Biochemist: The target is a stress-response A/B barrel domain-containing protein from a Verrucomicrobiota bacterium.

Target sequence: MLAPQMHFSRTRLPIFLIFLALSLTSFNAQAANARSGQVTHVMLSWLKRPGNVDDRNVLMRGLRTLRRVRGVNDVRVGRPLPVDRSSLEQSFDLGVVGIFRDRETLEKFERDPRRRGALDAMLQPLVRRYSGYNFANE

Starting nanobody, numbered sequentially like the target: EVQLVESGGGLVQPGGSLRLSCAASGGTFSDDFMGWFRQAPGKEREFVAAIVPVRRKTAYADSVKGRFTISADNSKNTAYLQMNSLKPEDTAVYYCAKVGLDDDGDWGQGTLVTVSS

Predicted structure:
């Protein structure tokens, strides 16, 4: 078995440039992996009193505390936009989008009895029904 | 900030009643979710009851529905948990808290309820 020959007879990158290129690709890959590893949680809620502004505002304040949970990168909370399209779900009262760092963080949040209890304490008094969706950022 | 202090716990026989109080100081809790939680020895803390005091909307854990009643007196900055038909399974330290998803242990000392024959 022969030792491999150098096949870069015409192209010589300085060691510093090769190291910098590897560092840049590693940094970009690390940033891309962090974003691609993020998980999105969406919750749509239907109030017991549909369209009630005060109930929605109370619920919104409670759900915004998600922003302070370790591993939650972003939280958006809002009401549906009225549009003239029957294919869009518009009957909910409040939507929440939470961006979790990774799947493990979301699963830990969902399994935590204290957080389940807090979420139940917010939803049960005001919410008739809710739907939740989780999906990965790819 | 707002501090919540629980009181009213004690020893009671099965079938008995207790009324717990949750007094707020340093502010009001009338426009937030307020909850009662409990922790039995060797168990995780669990949800018991919640109220939105301004809206007077309430919710209960299945294990206490029909036996426990949560209420609030906003003029006294105080919430109450009326516990009727108590069972040994209700033995726990009871905590009141403002409810948040970031609940990292700003819990008070709680009030002990012991239900024993």
């Amino acid at each position: 078995m022969l030792a491999p020959q150098m096949h870069f007879s015409r192209t010589r990158l300085p060691i510093f440039l090769i190291f910098l290129a590897l560092s840049l690709t590693s940094f970009n890959a690390q940033a891309a992996n962090a974003r691609s590893g993020q998980v999105t949680h969406v919750m749509l809620s239907w109030l017991k009193r549909p369209g009630n502004v005060d109930d929605r505002n109370v619920l919104m304040r409670g759900l915004r505390t998600l922003r302070r949970v370790r591993g939650v990168n972003d939280v958006r909370v809002g009401r549906p936009l009225p549009v003239d399209r029957s294919s869009l779900e518009q009957s909910f009262d409040l939507g929440v989008v939470g961006i979790f760092r990774d799947r493990e963080t979301l699963e830990k949040f969902e399994r935590d009895p204290r957080r389940r209890g807090a979420l139940d304490a917010m939803l049960q008094p005001l919410v008739r029904r809710y739907s939740g969706y989780n999906f990965a950022n790819e | 900030e707002v501090q919540l202090v629980e009181s009213g716990g004690g020893l009671v026989q099965p079938g008995g009643s207790l009324r717990l109080s949750c007094a707020a100081s340093g502010g009001t809790f009338s426009d937030d979710f307020m909850g009662w939680f409990r922790q039995a020895p060797g168990k995780e803390r669990e949800f018991v009851a919640a109220i939105v005091p301004v809206r007077r909307k309430t919710a209960y854990a299945d294990s206490v529905k029909g036996r426990f009643t949560i209420s609030a007196d906003n003029s006294k900055n105080t919430a109450y948990l009326q516990m009727n038909s108590l069972k040994p399974e209700d033995t726990a330290v009871y905590y009141c808290a403002k409810v948040g998803l970031d609940d990292d242990g700003d819990w008070g000392q709680g009030t002990l309820v012991t239900v024993s024959s």

Structural biologist: All structures and binding effects here are computed estimates that no experiment has checked.

Biochemist: What does Leu101Gln/Asp102Lys do in the binder's CDR3?

Structural biologist: It ranks far worse than the start. Leu101 originally nestles among the target's Leu63, Leu66, Phe109, Ala118, Leu119 and Met122, while Asp102 pairs with its Arg68. The variant cannot be placed reliably. A polar amide among hydrophobic residues and a positive charge beside arginine are both plausible causes.

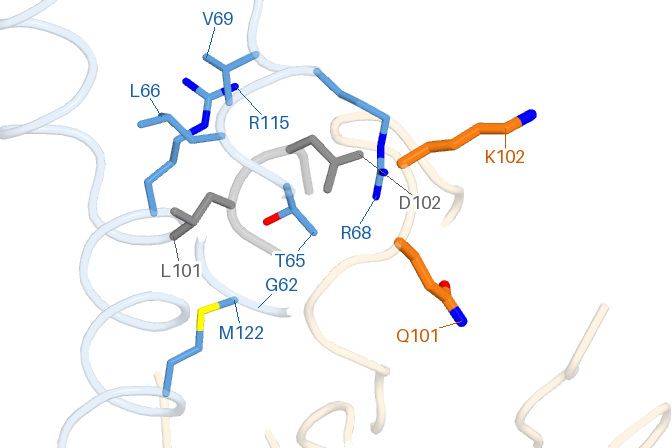
Leu101Gln/Asp102Lys on the earlier pose near target Leu66, Arg68 and Met122, with old side chains gray, new ones orange and target residues blue. In every panel, a dashed line is a polar contact in that particular model; the description keeps to bonds found in a majority of the models.

Biochemist: And Leu101Pro/Asp103Tyr, in the same loop?

Structural biologist: This ranks worse. Proline reaches only the target's Thr65 and Leu66, losing most of leucine's packing and its backbone hydrogen bonds. Tyr103 rests against target Arg114, which aspartate only grazed, but the binder shifts. The starting sequence remains the working design.

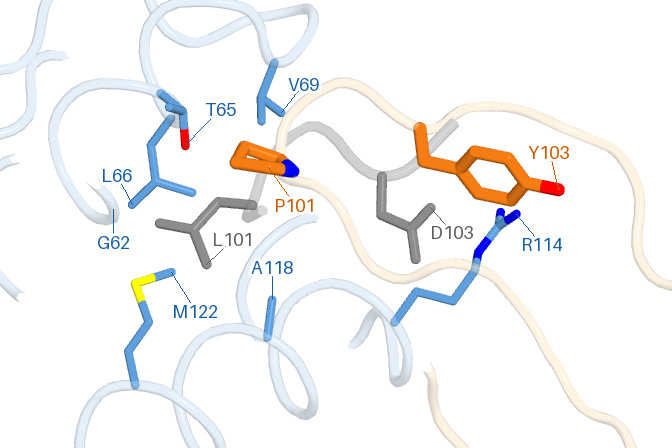
Leu101Pro/Asp103Tyr with target Thr65, Leu66 and Arg114.

Biochemist: What about Ala59Phe in CDR2 with Val99Trp in CDR3?

Structural biologist: The pair is predicted to weaken binding greatly. Ala59 lies against the target's Gln124 and Pro125, and Val99 against its Ala118, Ala121 and Met122. No dependable pose emerges, perhaps because one or both spots lack room for a ring.

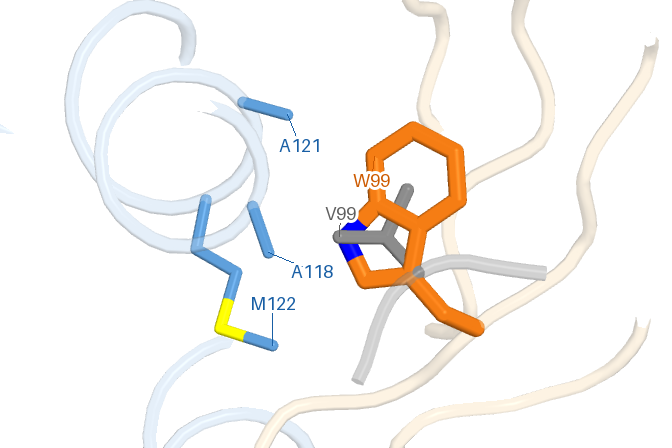
Val99Trp on the earlier pose, beside target Ala118, Ala121 and Met122.

Biochemist: How does Phe33Ile in CDR1 fare with Gly100Ser in CDR3?

Structural biologist: It ranks better and becomes the working design. Isoleucine keeps phenylalanine's contacts with target Val58 and Met122 but gives up Leu59, Gly62 and Leu126. Serine settles against target Thr65, which glycine hardly reached, while binder Asp102 loses its salt bridge. A better fit or a less flexible loop might explain the gain, but neither mutation can be credited alone.

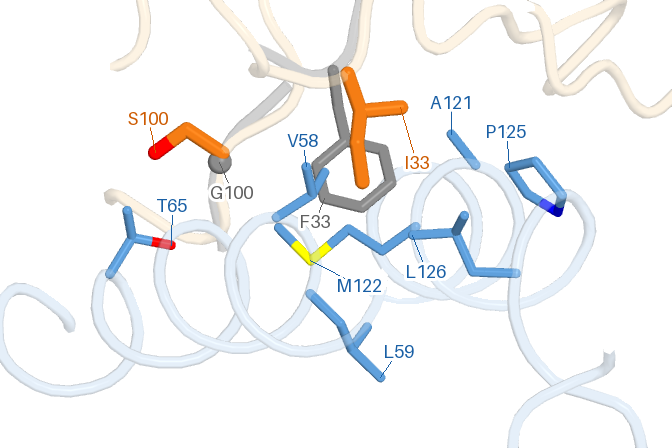
Phe33Ile/Gly100Ser with target Val58, Thr65 and Met122.

Biochemist: What happens with Lys57Arg in CDR2?

Structural biologist: It is predicted to strengthen binding, and joins the working design. Like lysine, arginine touches the target's Arg49 and Leu126, despite Arg49's matching charge. It adds contact with Pro125 and a salt bridge to Asp55, so its longer reach and broader tip probably help.

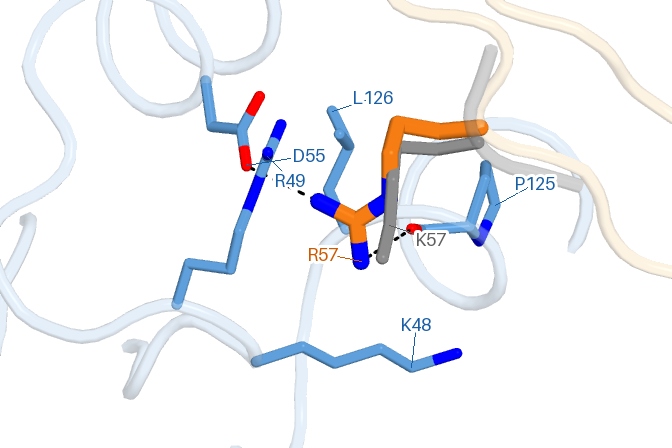
Lys57Arg with target Arg49, Asp55, Pro125 and Leu126.

Biochemist: And Asp32Lys in CDR1 with Ser100Thr?

Structural biologist: That variant ranks worse. Asp32 forms a salt bridge with target Arg61, whereas lysine finds no lasting partner. Threonine touches target Thr65 just as serine does. A positive charge near Arg61 could be responsible, as could threonine's extra methyl.

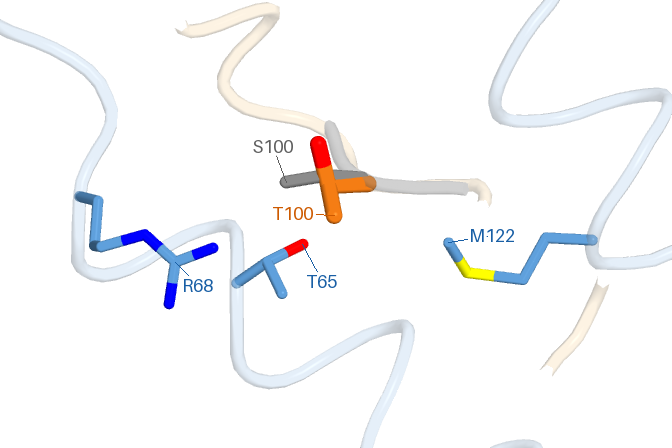
Ser100Thr with target Thr65, Arg68 and Met122.

Biochemist: What does Val52Ala do in CDR2?

Structural biologist: It ranks far worse. Valine spans the target's Val58 and Leu126, but alanine reaches only Leu126. Salt bridges from binder Asp31 to target Arg61 and from binder Arg55 to target Asp54 also disappear. Valine apparently fills a hydrophobic space and steadies its surroundings.

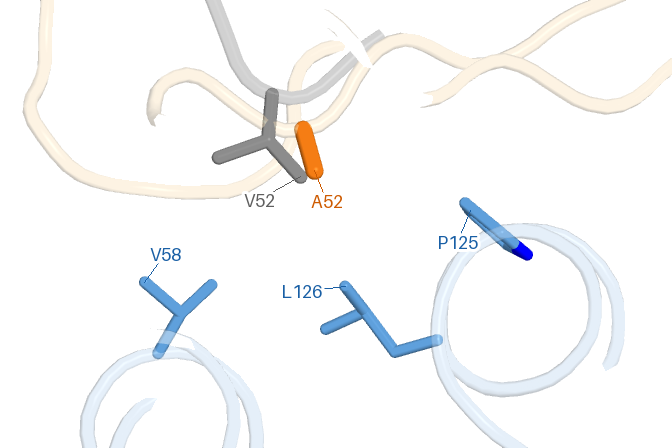
Val52Ala with target Val58, Pro125 and Leu126.

Biochemist: How about Val52Leu/Leu101Arg?

Structural biologist: The prediction is much weaker binding, with a shifted pose. Leu52 trades the target's Val58 and Leu126 for Met122. Arg101 leaves leucine's hydrophobic pocket and sits near target Arg114, a like charge. Both hydrophobic footholds are disturbed, so either mutation could be costly.

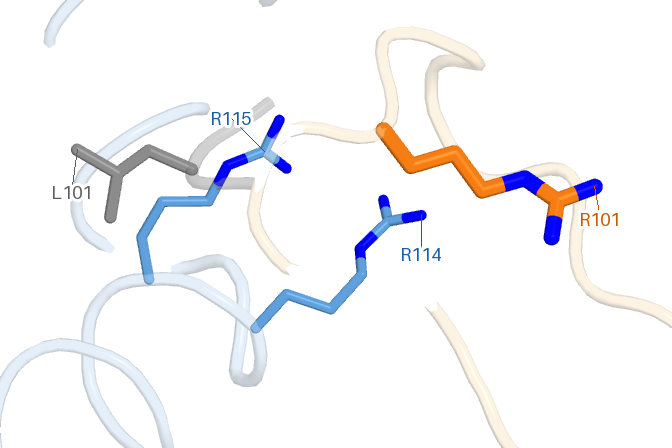
Leu101Arg near target Arg114 and Arg115, with the old binder laid onto the new pose.

Biochemist: And Ala50Leu in CDR2 with Asp103Tyr?

Structural biologist: Together they rank far worse. Ala50 fits against target Ala121, which the larger leucine only brushes as the binder shifts. Tyr103 keeps contact with target Arg114 but cannot form the salt bridge Asp103 makes in the working design. Binder Asp31 and Asp32 lose their bridges to Arg61 too. Crowding at position 50 is one possible cause.

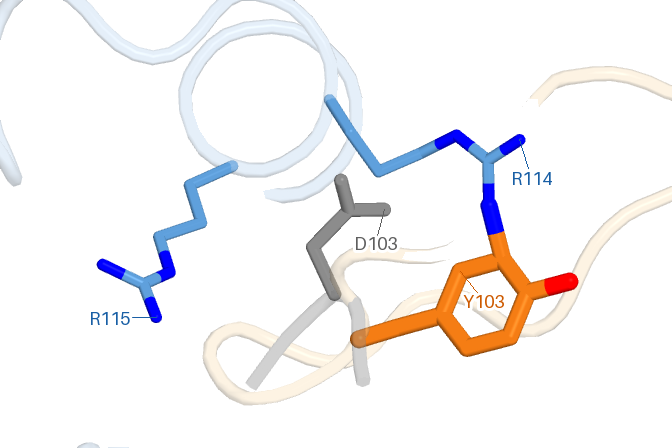
Asp103Tyr with target Arg114 and Arg115.

Biochemist: What comes of Asp31Gln in CDR1 with Asp103Leu?

Structural biologist: The ranking is about the same, so the working design stands. Gln31 keeps the backbone hydrogen bond to target Arg61 without the salt bridge. Leu103 gives up its bridge to target Arg114, but removes a like charge near Asp112 and lies against Phe109, Asp112, Arg114 and Arg115. Binder Asp104 now pairs with Arg114. Gains and losses may cancel.

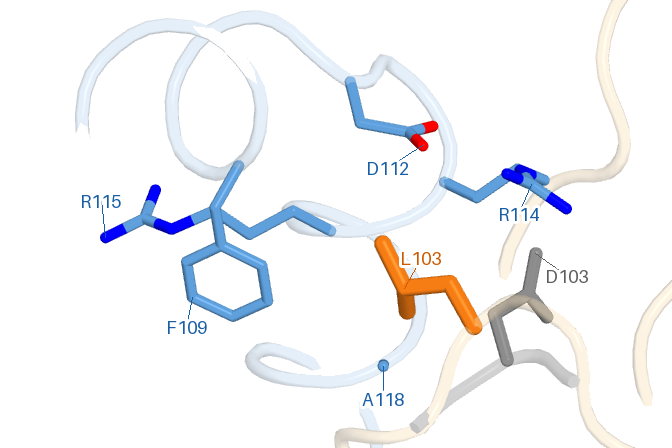
Asp103Leu with target Phe109, Asp112, Arg114 and Arg115.

Biochemist: And Asp32Trp alone?

Structural biologist: Predicted binding is essentially unchanged, and the mutation is not kept. Tryptophan makes no persistent target contact, and both Asp32 and Asp31 lose their bridges to target Arg61. Those bridges appear dispensable, although new contacts, such as binder Arg55 pairing with target Asp55, may compensate.

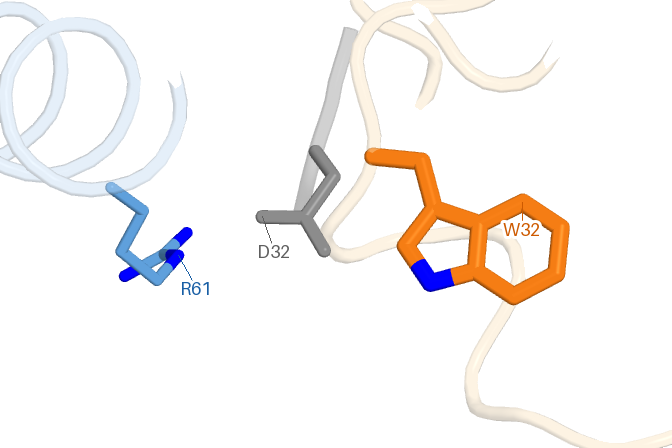
Asp32Trp beside target Arg61.

Biochemist: What about Ile33Leu/Ser100Pro?

Structural biologist: It ranks much worse. Leu33 touches target Ala118 in place of Val58 and Met122, and Pro100 loses serine's contact with Thr65. Leucine's different branching may fit poorly, or proline may distort CDR3 just beside Leu101.

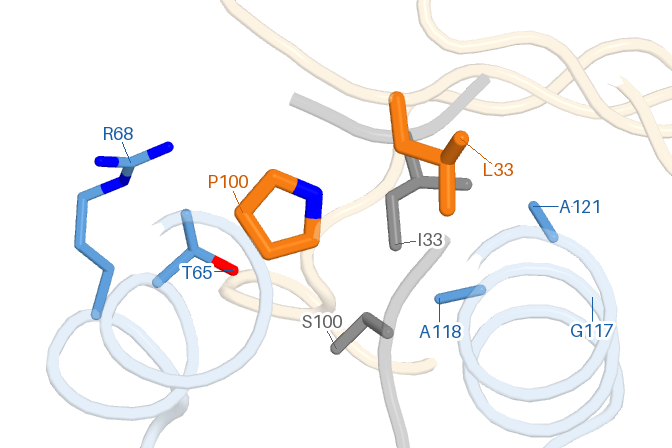
Ile33Leu/Ser100Pro near target Thr65 and Ala118, with the old binder laid onto the new pose.

Biochemist: How does Asp32Leu/Leu101Tyr compare?

Structural biologist: It is predicted to weaken binding sharply. Leu32 loses the bridge to target Arg61. Tyr101 still touches the target's Leu63, Leu66, Leu119 and Met122, and adds Phe109, so the contacts alone do not explain the drop. Since position 32 tolerates tryptophan, I suspect tyrosine's bulk or hydroxyl suits the pocket poorly.

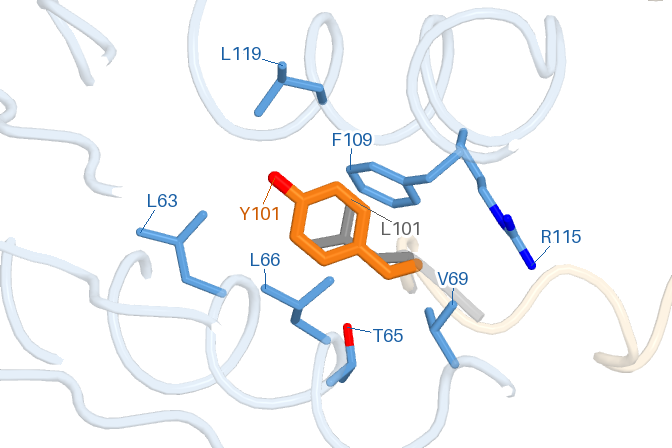
Leu101Tyr among target Leu63, Leu66, Phe109 and Leu119.

Biochemist: And Thr58Ser in CDR2 with Leu101Ser?

Structural biologist: This ranks far worse, and the binder adopts a different pose. Position 58 is marginal either way, grazing target Pro125 before and Met122 after. Ser101 lies by the target's Arg114 and Arg115, outside the pocket. Losing leucine's hydrophobic bulk is the likelier cause.

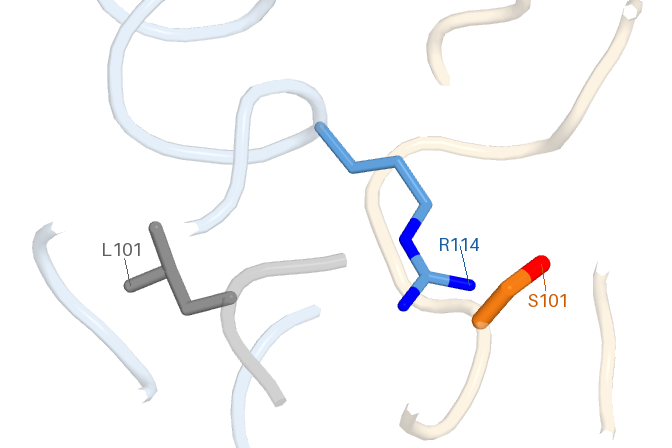
Leu101Ser near target Arg114, with the old binder laid onto the new pose.

Biochemist: What does Val52Phe do?

Structural biologist: Binding is predicted to weaken greatly. Phenylalanine keeps the target's Val58 and Leu126 and adds Ala121, Met122 and Pro125, but binder Ala50 loses Ala121 and Asp32 loses Arg61. The ring may wedge its neighbors away. Given the alanine result, this site seems to select for valine's size.

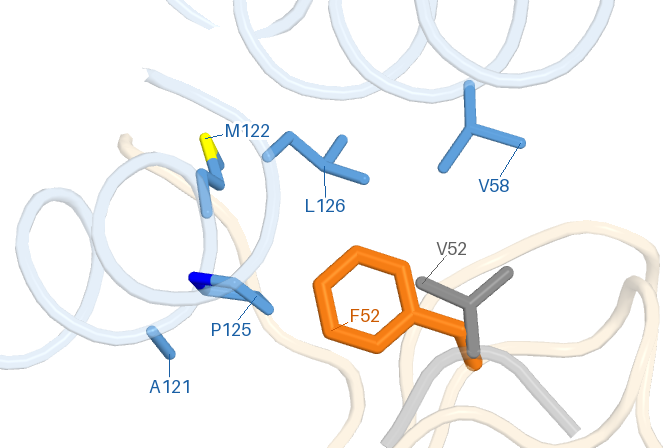
Val52Phe with target Val58, Ala121, Met122, Pro125 and Leu126.

Biochemist: And Arg55Asn in CDR2 with Asp103Val?

Structural biologist: It ranks better and becomes the working design. Asn55 replaces a salt bridge to target Asp54 with a hydrogen bond to Asp55, which binder Arg57 no longer pairs with. Val103 lies against the target's Arg114 and Arg115, and binder Asp104 takes over the bridge to Arg114. Removing charges near the target's like-charged Arg49 and Asp112 may help, though the two mutations' shares are unknown.

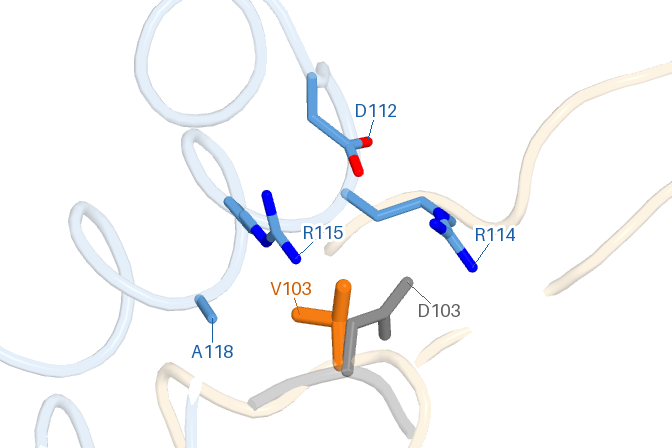
Asp103Val with target Asp112, Arg114 and Arg115.

Biochemist: Which design is best overall?

Structural biologist: That one, carrying Phe33Ile/Arg55Asn/Lys57Arg/Gly100Ser/Asp103Val. It ranks far better than the start, with a confidently modeled interface.

Final sequence: EVQLVESGGGLVQPGGSLRLSCAASGGTFSDDIMGWFRQAPGKEREFVAAIVPVNRRTAYADSVKGRFTISADNSKNTAYLQMNSLKPEDTAVYYCAKVSLDVDGDWGQGTLVTVSS

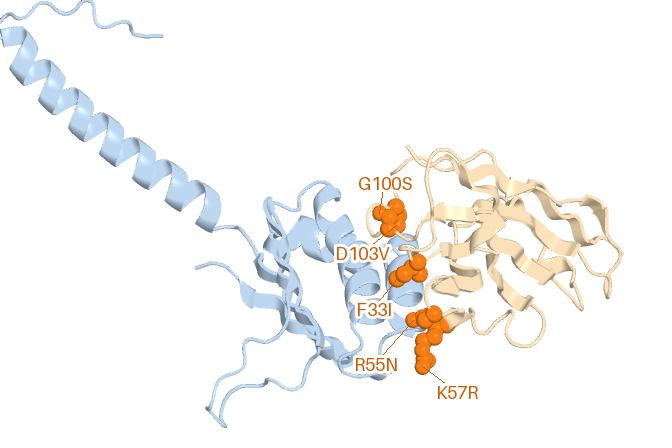
The final complex, with the target pale blue, the binder pale orange and side chains that differ from the start as orange spheres.

Biochemist: So what does this target want from a binder?

Structural biologist: The predictions favor closely fitted aliphatic side chains against its helices. Binder Leu101 fills the pocket of Leu63, Leu66, Phe109, Leu119 and Met122, and every variant replacing it ranks worse, though each carries a second mutation. Val52 suits the target's Val58 and Leu126, and Ile33 its Val58 and Met122. Compact Ala50, Ala59 and Val99 cover the target's stretch from Ala118 to Pro125.

Around that core, they favor binder Arg57 by Pro125, Ser100 by Thr65, Asp104 facing Arg114 and Arg115, and the combination of Asn55 and Val103. The salt bridges to target Arg61 look optional. Avoid shrinking or enlarging Val52, and be wary of polar or aromatic residues at 101, bulk at 50, 59 or 99, proline at 100 or 101, and lysine facing the target's arginines.